Student: The target is a FIMAH domain-containing protein from Paenibacillus, with this sequence: MNDGSANPVSKTFRFQVTTDPGSIQNLMARYTAAGDLGGPLVPQLTNALKQAQHQRDNGKSDQAVKHLRDFVKHLNNDALGGHVKDSVKAALNADAEFLIRAWRAGAE

The binder is a nanobody that starts as: QVQLQESGGGLVQAGGSLRLSCAASGNIFSNYVIGWYRQAPGKEREFVAGIDSEGTMYADSVKGRFTISRDNAKNTVYLQMNSLKPEDTAVYYCAAVSIKFMNRYWGQGTQVTVSS

Here is the predicted structure of the unmutated complex.
């Protein structure tokens, strides 16, 4: 039993620690390994995350948000829906929208 | 690039145990999700178990019976399979998913046959 480490609720820990493009990509790798995410959706989502991080690192938060919106657009493209489980799509949408809101607040 | 080699497969009676090993040739420990998959005749390849720096994952059909583990010093991932059933009969594959590039590298597979 791990009493010295703060692990109170997975949701709370996740919101405090993990919402950036890197944490989203780590989750995508787990989903891909499990077969819950695949096909041409993977490179589209991965590229959008890379571009978002790159723009953010260069101080261009408005451009970074635009790339996160591309991520959301690809994720919700009905033509690609067969490459992602519904529960995974919902989780990735939530993370991306949270990050968009966080980065827009910092840009303003 | 990583190369993966499975070993430890064989013929075993129902209720028995086997341990599969997946030896990796590259430095993969913090940059990959490592997993075991299986393919029975006439079926699609399915996920069995996975491990990364954050923990382990299991398919529902093997929870409580199979345990995935990793020996970083030996660059090897293990699948301990207990309470084996005939429906576990399959070719078992090891795979590594690169977190950075999101591509997957497959081993060659090892046959597990569980007789009733």
């Amino acid at each position: 039993m791990n009493d010295g480490s703060a692990n109170p609720v997975s949701k709370t820990f996740r919101f405090q620690v993990t919402t950036d493009p890197g944490s989203i990509q780590n989750l995508m790798a787990r989903y891909t390994a499990a077969g819950d995410l695949g096909g041409p959706l993977v490179p589209q989502l991965t590229n959008a995350l890379k571009q978002a991080q790159h723009q953010r690192d260069n101080g261009k938060s408005d451009q970074a948000v635009k790339h996160l919106r591309d991520f959301v657009k690809h994720l919700n493209n009905d033509a690609l829906g067969g490459h992602v489980k519904d529960s995974v799509k919902a989780a990735l949408n939530a993370d991306a929208e949270f990050l968009i809101r966080a980065w827009r607040a910092g840009a303003e | 690039q990583v190369q993966l080699q499975e070993s430890g497969g064989g013929l075993v009676q129902a209720g028995g145990s086997l341990r599969l090993s997946c030896a990796a040739s590259g430095n993969i420990f913090s940059n990959y999700v490592i997993g075991w998959y299986r393919q029975a005749p006439g079926k699609e390849r399915e996920f069995v178990a996975g491990i990364d720096s954050e923990g382990t994952m299991y398919a529902d059909s093997v929870k409580g019976r199979f345990t995935i583990s990793r020996d970083n010093a030996k660059n090897t991932v293990y699948l301990q399979m207990n309470s084996l059933k005939p429906e576990d009969t399959a070719v078992y594959y090891c795979a590594a998913v690169s977190i950075k590039f999101m591509n997957r590298y497959w081993g060659q597979g090892t046959q597990v046959t569980v007789s009733s």

Where do they meet?

Tutor: On a mostly helical patch of the target. All structures and binding effects here come from computational prediction, not laboratory measurement. Numbering runs sequentially along each chain, without an antibody scheme.

In the binder's CDR1, V33 rests against target A29, R30 and A33. Framework Y37 and F47 also cover target A33, with Y37 hydrogen bonding to its backbone. In CDR2, D52 and M57 lie against target R30, and D52 forms a salt bridge with it.

In CDR3, V97 touches target A33, I99 meets target N26 and A29, and M102 sits among target M28, A29, V42 and T46. The backbones of I99 and K100 hydrogen bond to target Q25, while R104 bonds to the backbone of target T32.

Student: Round 1 gives the binder D52→E, V97→I, I99→Y and R104→H. What happens?

Tutor: It is predicted to bind much more weakly than the start. No reliable pose emerges, so its contacts are unknown. Larger side chains may crowd target A29 and A33, but no single substitution can be blamed.

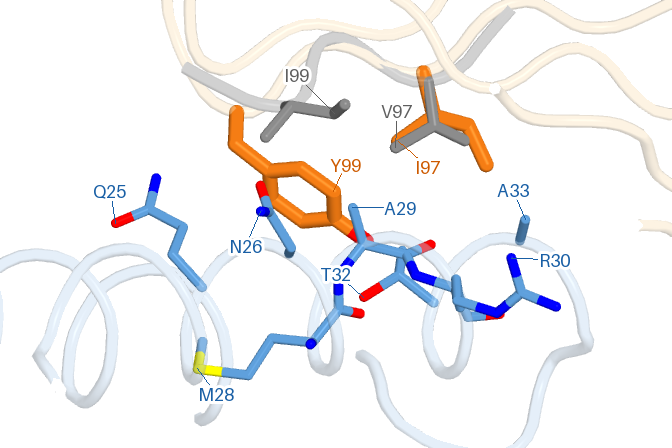
I99→Y and V97→I are overlaid on the earlier pose near target N26, A29 and A33, with old side chains gray, new ones orange and target residues blue. Only one of the repeated predictions is pictured each time, with dashes for its possible hydrogen bonds; some don't hold up in repeat predictions, and the text doesn't count them.

Student: What about I99→L alone in round 2?

Tutor: That is computed to be strongly unfavorable, leaving the binder's placement uncertain. Leucine matches isoleucine in size but branches farther from the backbone, so the fit against target N26 and A29 may depend on shape.

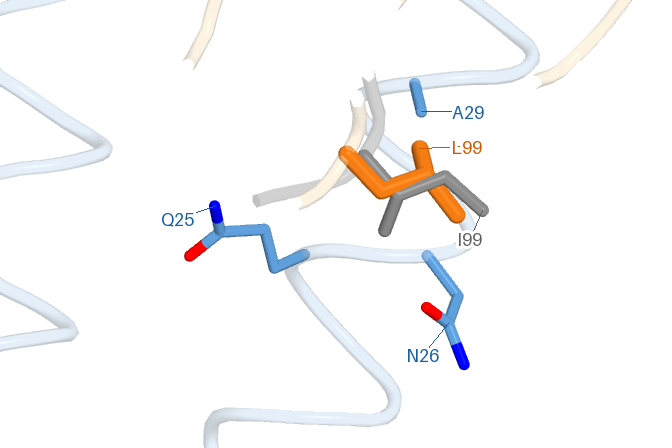
I99→L is overlaid on the earlier pose beside target Q25, N26 and A29.

Student: Round 3 pairs D52→N with M102→L.

Tutor: The pair is predicted to be highly deleterious, with no dependable pose. Asparagine lacks the charge for a salt bridge to target R30, while leucine reshapes the side chain facing target M28 and V42. This round cannot separate them.

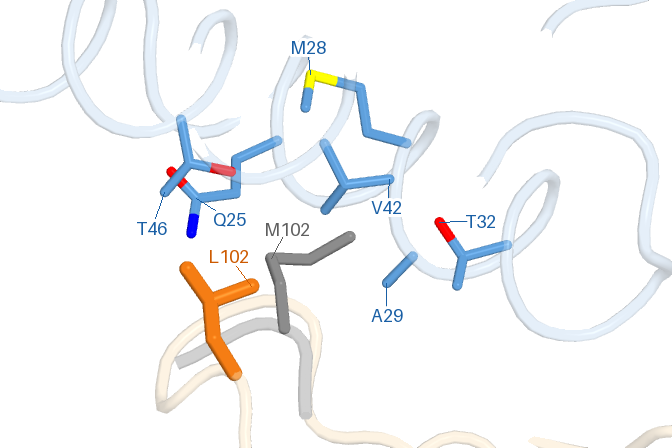
M102→L is overlaid on the earlier pose among target M28, A29, V42 and T46.

Student: And round 4, with M57→Q, I99→L, K100→H and M102→H?

Tutor: It is predicted to be very harmful, and the binding geometry is unresolved. I99→L could suffice, given round 2, though replacing both methionines with more polar residues may also cost hydrophobic packing.

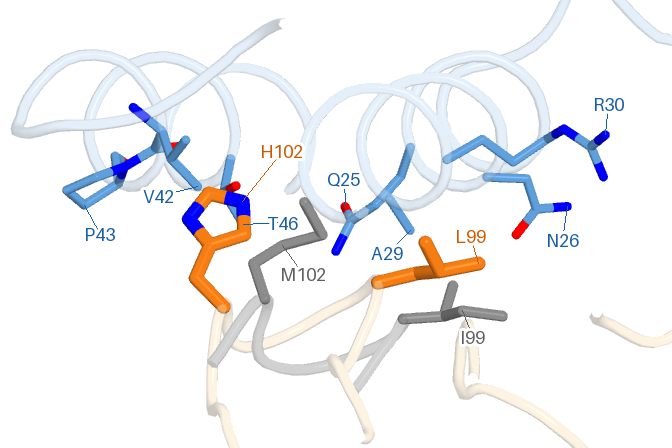
M102→H and I99→L are overlaid on the earlier pose near target N26, A29, V42 and T46.

Student: Round 5 tries D52→E and K100→I.

Tutor: This variant is predicted to bind far more weakly and cannot be placed reliably. Glutamate keeps the charge but may be too long to meet target R30 well. Isoleucine might instead disturb the backbone that bonds to target Q25.

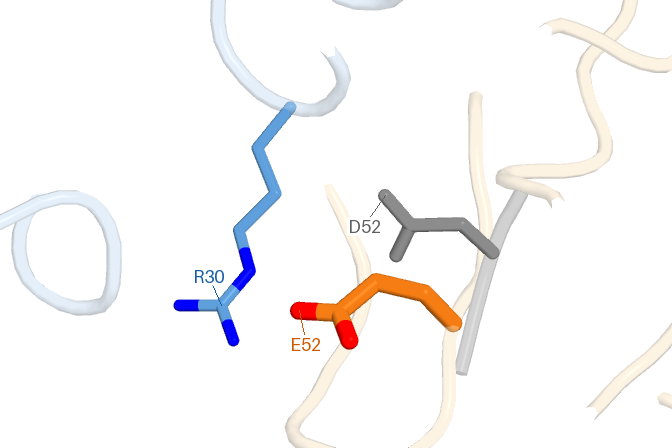
D52→E is shown with target R30.

Student: What does F29→L in CDR1 do in round 6?

Tutor: It is predicted to be neutral, so the start remains the best design so far. Neither side chain touches the target consistently, which may explain the indifference. Binder M102 gains contact with target T32, to no evident benefit.

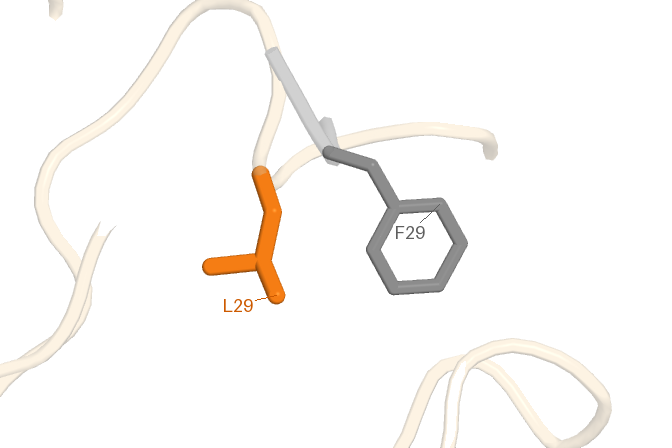
F29→L is shown with the old binder overlaid on the new pose and no target residue close enough to draw.

Student: Round 7 reverses charges with E54→R in CDR2 and K100→E in CDR3.

Tutor: Together they are computed to be favorable, and both enter the best design so far. E54 grazes target N26 and R30, whereas R54 grazes only the latter. E100 keeps the backbone bond to target Q25, and binder V97 gains packing against target A29. These small changes don't clearly explain the gain, and neither substitution can take sole credit.

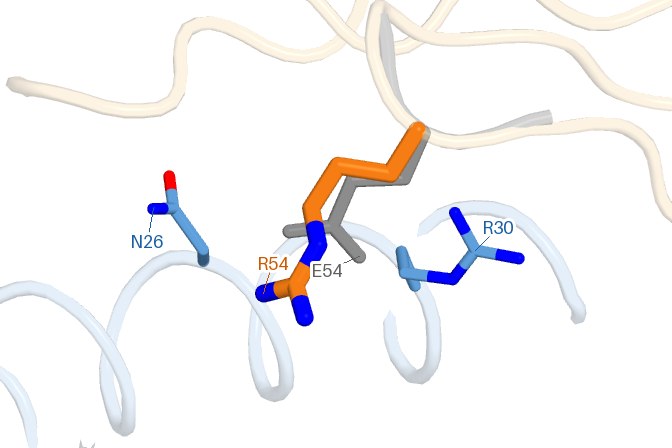
E54→R is shown beside target N26 and R30.

Student: Round 8 adds D52→L, G55→E, V97→I and R104→Q.

Tutor: The set is predicted to be severely deleterious, and no trustworthy pose results. G55 in CDR2 only skims target R30, but D52 forms the salt bridge, which leucine cannot. Glutamine may also fall short of the target T32 backbone.

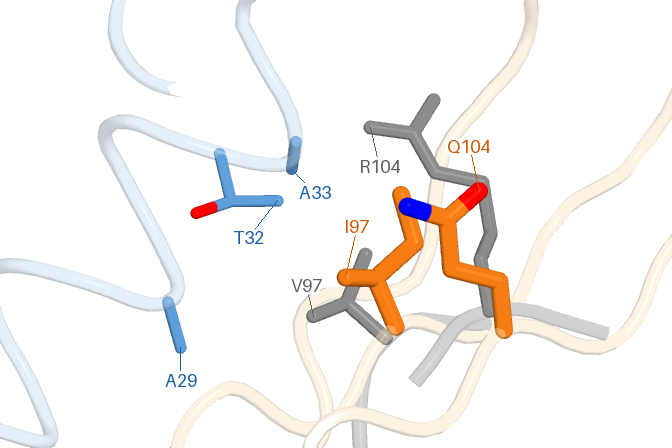
V97→I and R104→Q are overlaid on the earlier pose near target A29, T32 and A33.

Student: How do V97→T and E100→F fare in round 9?

Tutor: They are computed to be very unfavorable, with no settled arrangement to inspect. Threonine would put a hydroxyl against the methyl groups of target A29 and A33, plausibly a poor match, though the bulky phenylalanine may contribute.

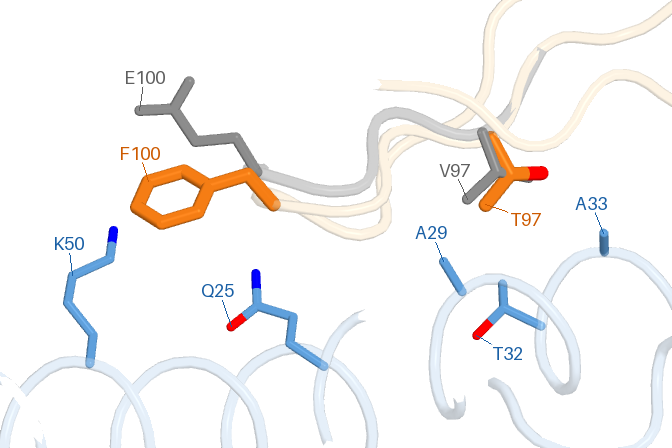
V97→T and E100→F are overlaid on the earlier pose near target Q25, A29, A33 and K50.

Student: Round 10 makes M102→L by itself.

Tutor: The variant is predicted to bind more tightly and becomes the best design so far. Leucine keeps target M28, A29 and V42, gains T32, and gives up the contacts methionine has here with target Q25 and T46. A shorter, less flexible hydrophobic side chain may fit this hollow better. That casts suspicion on D52→N in round 3, although the background differs.

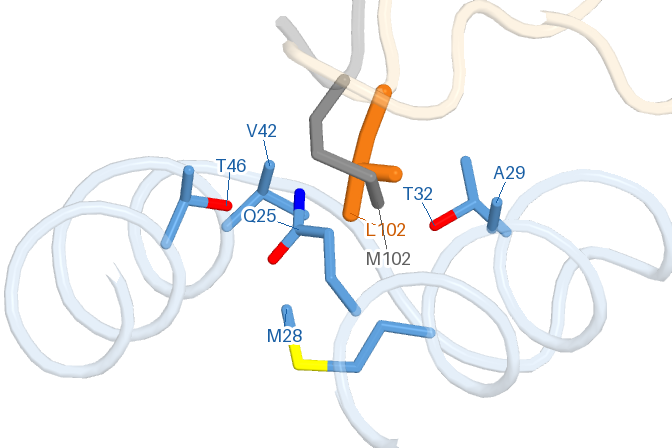
M102→L is shown among target Q25, M28, A29, T32, V42 and T46.

Student: Round 11 brings R54→W, S98→A, I99→P and L102→W.

Tutor: These are predicted to be very harmful, leaving the pose in doubt. In the best design so far, R54 bonds to the backbone of target N26, while S98 in CDR3 just brushes target A29. Both are altered, proline may distort the backbone facing target Q25, and tryptophan may overfill leucine's space.

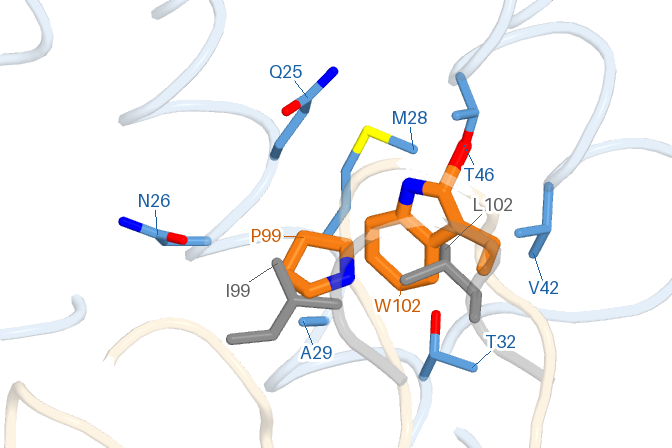
L102→W and I99→P are shown near target Q25, M28, A29 and V42.

Student: What about I99→V and E100→D in round 12?

Tutor: The nanobody is predicted to bind much more weakly. Each side chain is only a carbon shorter, yet the pose shifts and both positions lose steady contact, including their backbone bonds to target Q25. Binder R104 also loses a bond it now makes to the target A33 backbone. These side chains may help position the loop.

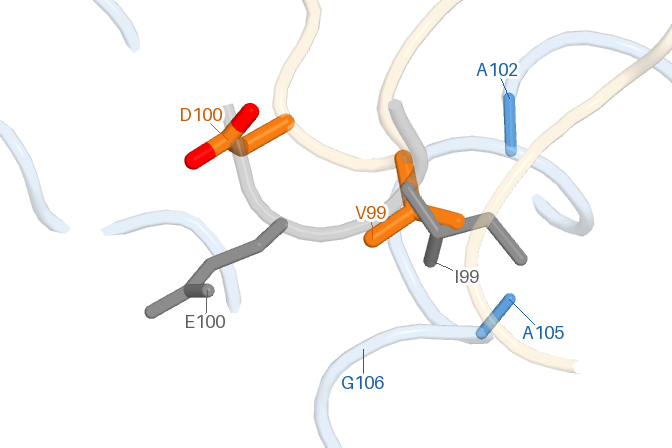
I99→V and E100→D are shown near target A102, A105 and G106, with the old binder overlaid on the new pose.

Student: Round 13 combines I99→V with E100→F.

Tutor: This is computed to be strongly unfavorable, with no credible pose. Valine may cover target N26 and A29 less well. Both substitutions appear in earlier unfavorable pairs, but neither is isolated.

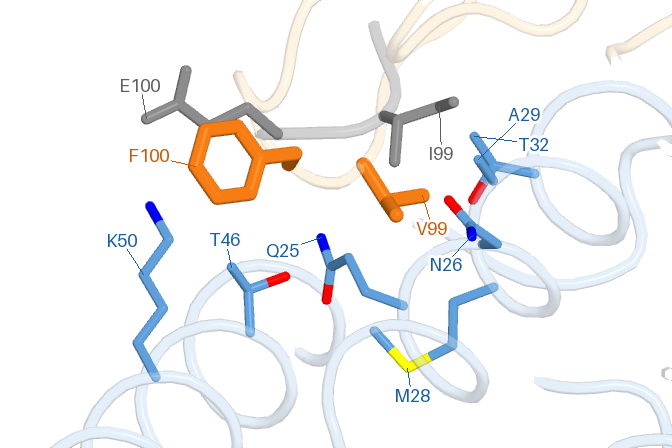
I99→V and E100→F are overlaid on the earlier pose near target Q25, N26, A29 and K50.

Student: And D52→E with R104→V in round 14?

Tutor: They are predicted to be highly deleterious. The binder sits differently: E52 has no salt bridge to target R30 and only skims target T32, A33 and G35. V104 lies against target P43 and T46, without arginine's bonds to the target T32 and A33 backbones. The original polar contacts may set the orientation.

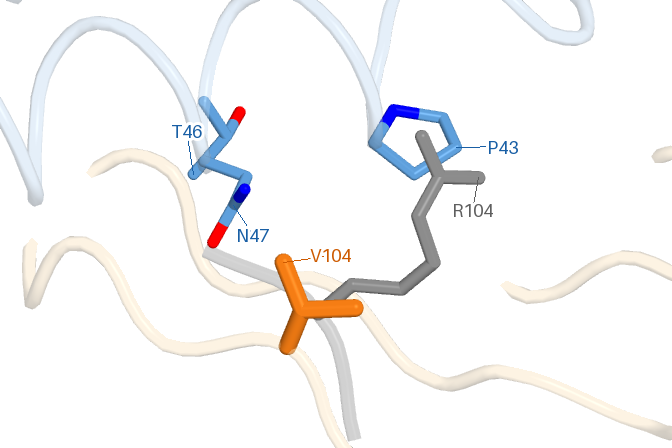
R104→V is shown near target P43, T46 and N47, with the old binder overlaid on the new pose.

Student: Round 15 tries R54→V, G55→D, I99→G and L102→Y.

Tutor: The combination is predicted to be very harmful, and its contacts cannot be assigned. Glycine removes the side chain covering target Q25, N26 and A29, and tyrosine may be too large beside target M28. The CDR2 changes could also matter.

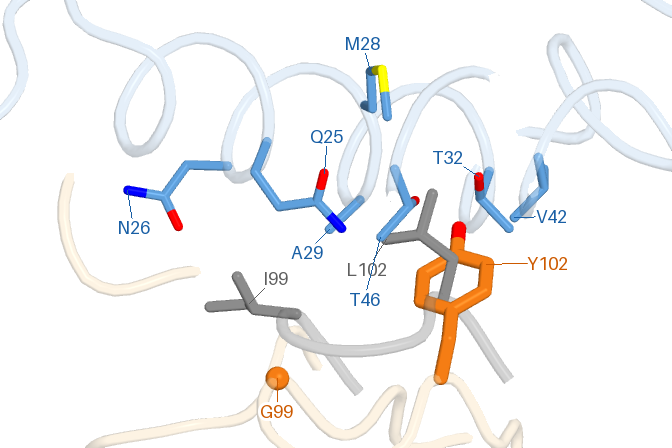
L102→Y and I99→G are overlaid on the earlier pose near target Q25, M28, A29 and V42.

Student: What does I99→S alone do in round 16?

Tutor: It is computed to be strongly unfavorable. Serine keeps the backbone bond to target Q25 and adds a hydrogen bond to target N26, but loses isoleucine's packing against both and against target A29. Binder R104 also loses its bond to target A33. A new polar contact apparently cannot replace that snug nonpolar fit.

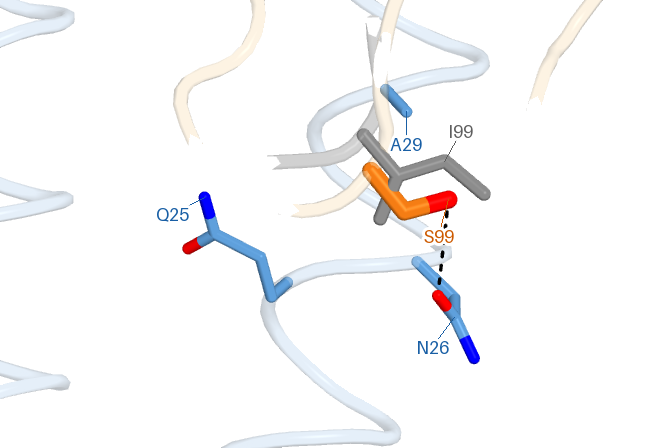
I99→S is shown beside target Q25, N26 and A29.

Student: Round 17 makes R54→G, G55→R, M57→N and L102→M.

Tutor: This design is predicted to bind far more weakly. G54 loses target N26, N57 leaves target R30 and merely grazes target A34, and R55 presses a like charge against target R30. M102 trades target T32 for Q25 and T46. Binder D52 loses its packing on target R30, Y37 its packing on target A33, and R104 its bond to that alanine. Repulsion and lost packing probably both contribute.

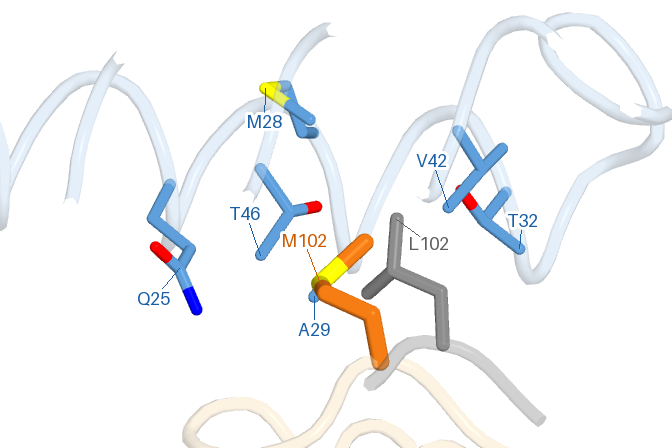
L102→M is shown among target Q25, M28, A29, T32, V42 and T46.

Student: Round 18 pairs L102→M with R104→W.

Tutor: The pair is predicted to be severely deleterious, and the pose shifts. Tryptophan lies against target T32 and A33 without arginine's hydrogen bonds, suggesting that bulk is a poor replacement. However, methionine also undoes round 10, exchanging target T32 for T46.

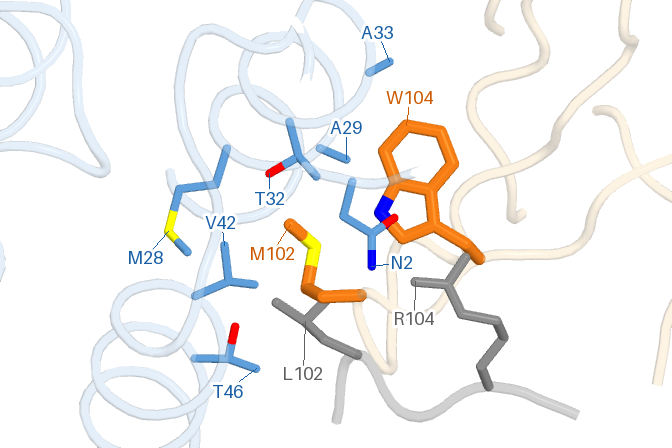
L102→M and R104→W are shown near target M28, T32, A33, V42 and T46.

Student: Round 19 introduces S30→N, M57→F, S98→L and F101→T.

Tutor: The set is predicted to be beneficial, and all are carried forward. F57 keeps methionine's contact with target R30, and an aromatic ring may suit arginine's flat, charged end. Binder position 30 in CDR1 has no steady contact either way, and L98 loses serine's faint touch on target A29. In CDR3, position 101 still skims target Q25 and V42, swapping target K50 for T46. Binder R104 loses its bond to target A33, so that bond seems dispensable. The contacts don't single out a cause.

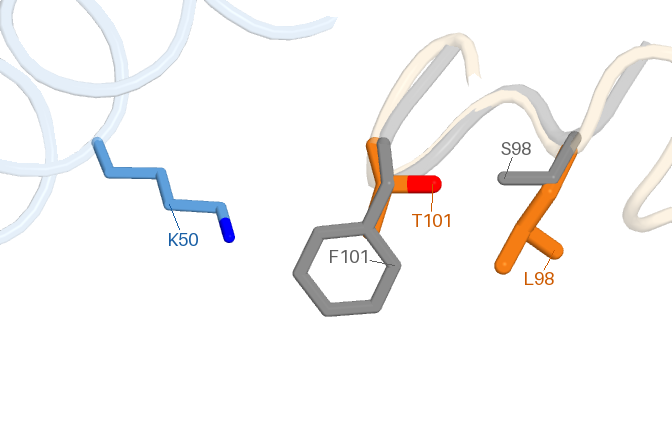
F101→T and S98→L are shown with target K50.

Student: Which design is best overall?

Tutor: The one from round 19, which is predicted to bind far more tightly than the start, with a confidently modelled interface. It carries S30→N, E54→R, M57→F, S98→L, K100→E, F101→T and M102→L.

Its sequence is: QVQLQESGGGLVQAGGSLRLSCAASGNIFNNYVIGWYRQAPGKEREFVAGIDSRGTFYADSVKGRFTISRDNAKNTVYLQMNSLKPEDTAVYYCAAVLIETLNRYWGQGTQVTVSS

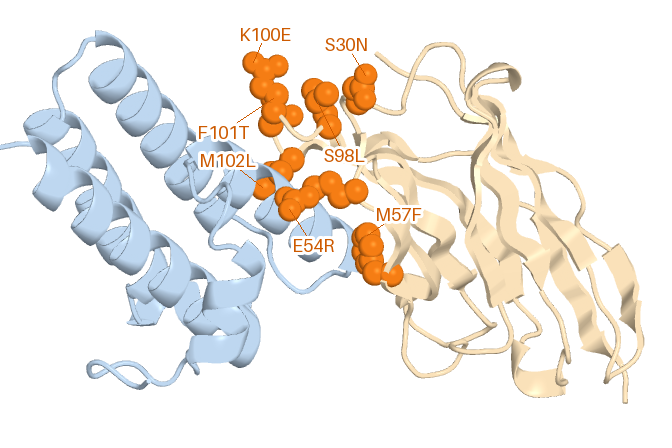
The whole final complex shows the target in pale blue, the binder in pale orange and side chains that differ from the start as orange spheres.

Student: So what does this target want from a binder?

Tutor: The predictions favor closely fitted hydrophobic side chains in CDR3. The clearest evidence is for isoleucine at binder position 99, against target Q25, N26 and A29, and leucine at 102, against target M28, A29 and V42. Binder V33, Y37, F47 and V97 cover the target's alanine-rich face, though the first three are never varied.

Around that core, the favored designs keep binder D52 paired with target R30, with methionine or phenylalanine at 57 alongside. They also keep backbone bonds from binder 99 and 100 to target Q25, and R104's bond to the target T32 backbone. Support for these, and for binder R54 and E100, comes only from combined substitutions.

The predictions argue against shrinking or reshaping binder I99, even to leucine. More tentatively, they disfavor replacing binder D52, V97 or R104, putting an aromatic ring at 102, or adding positive charge at 55, next to target R30.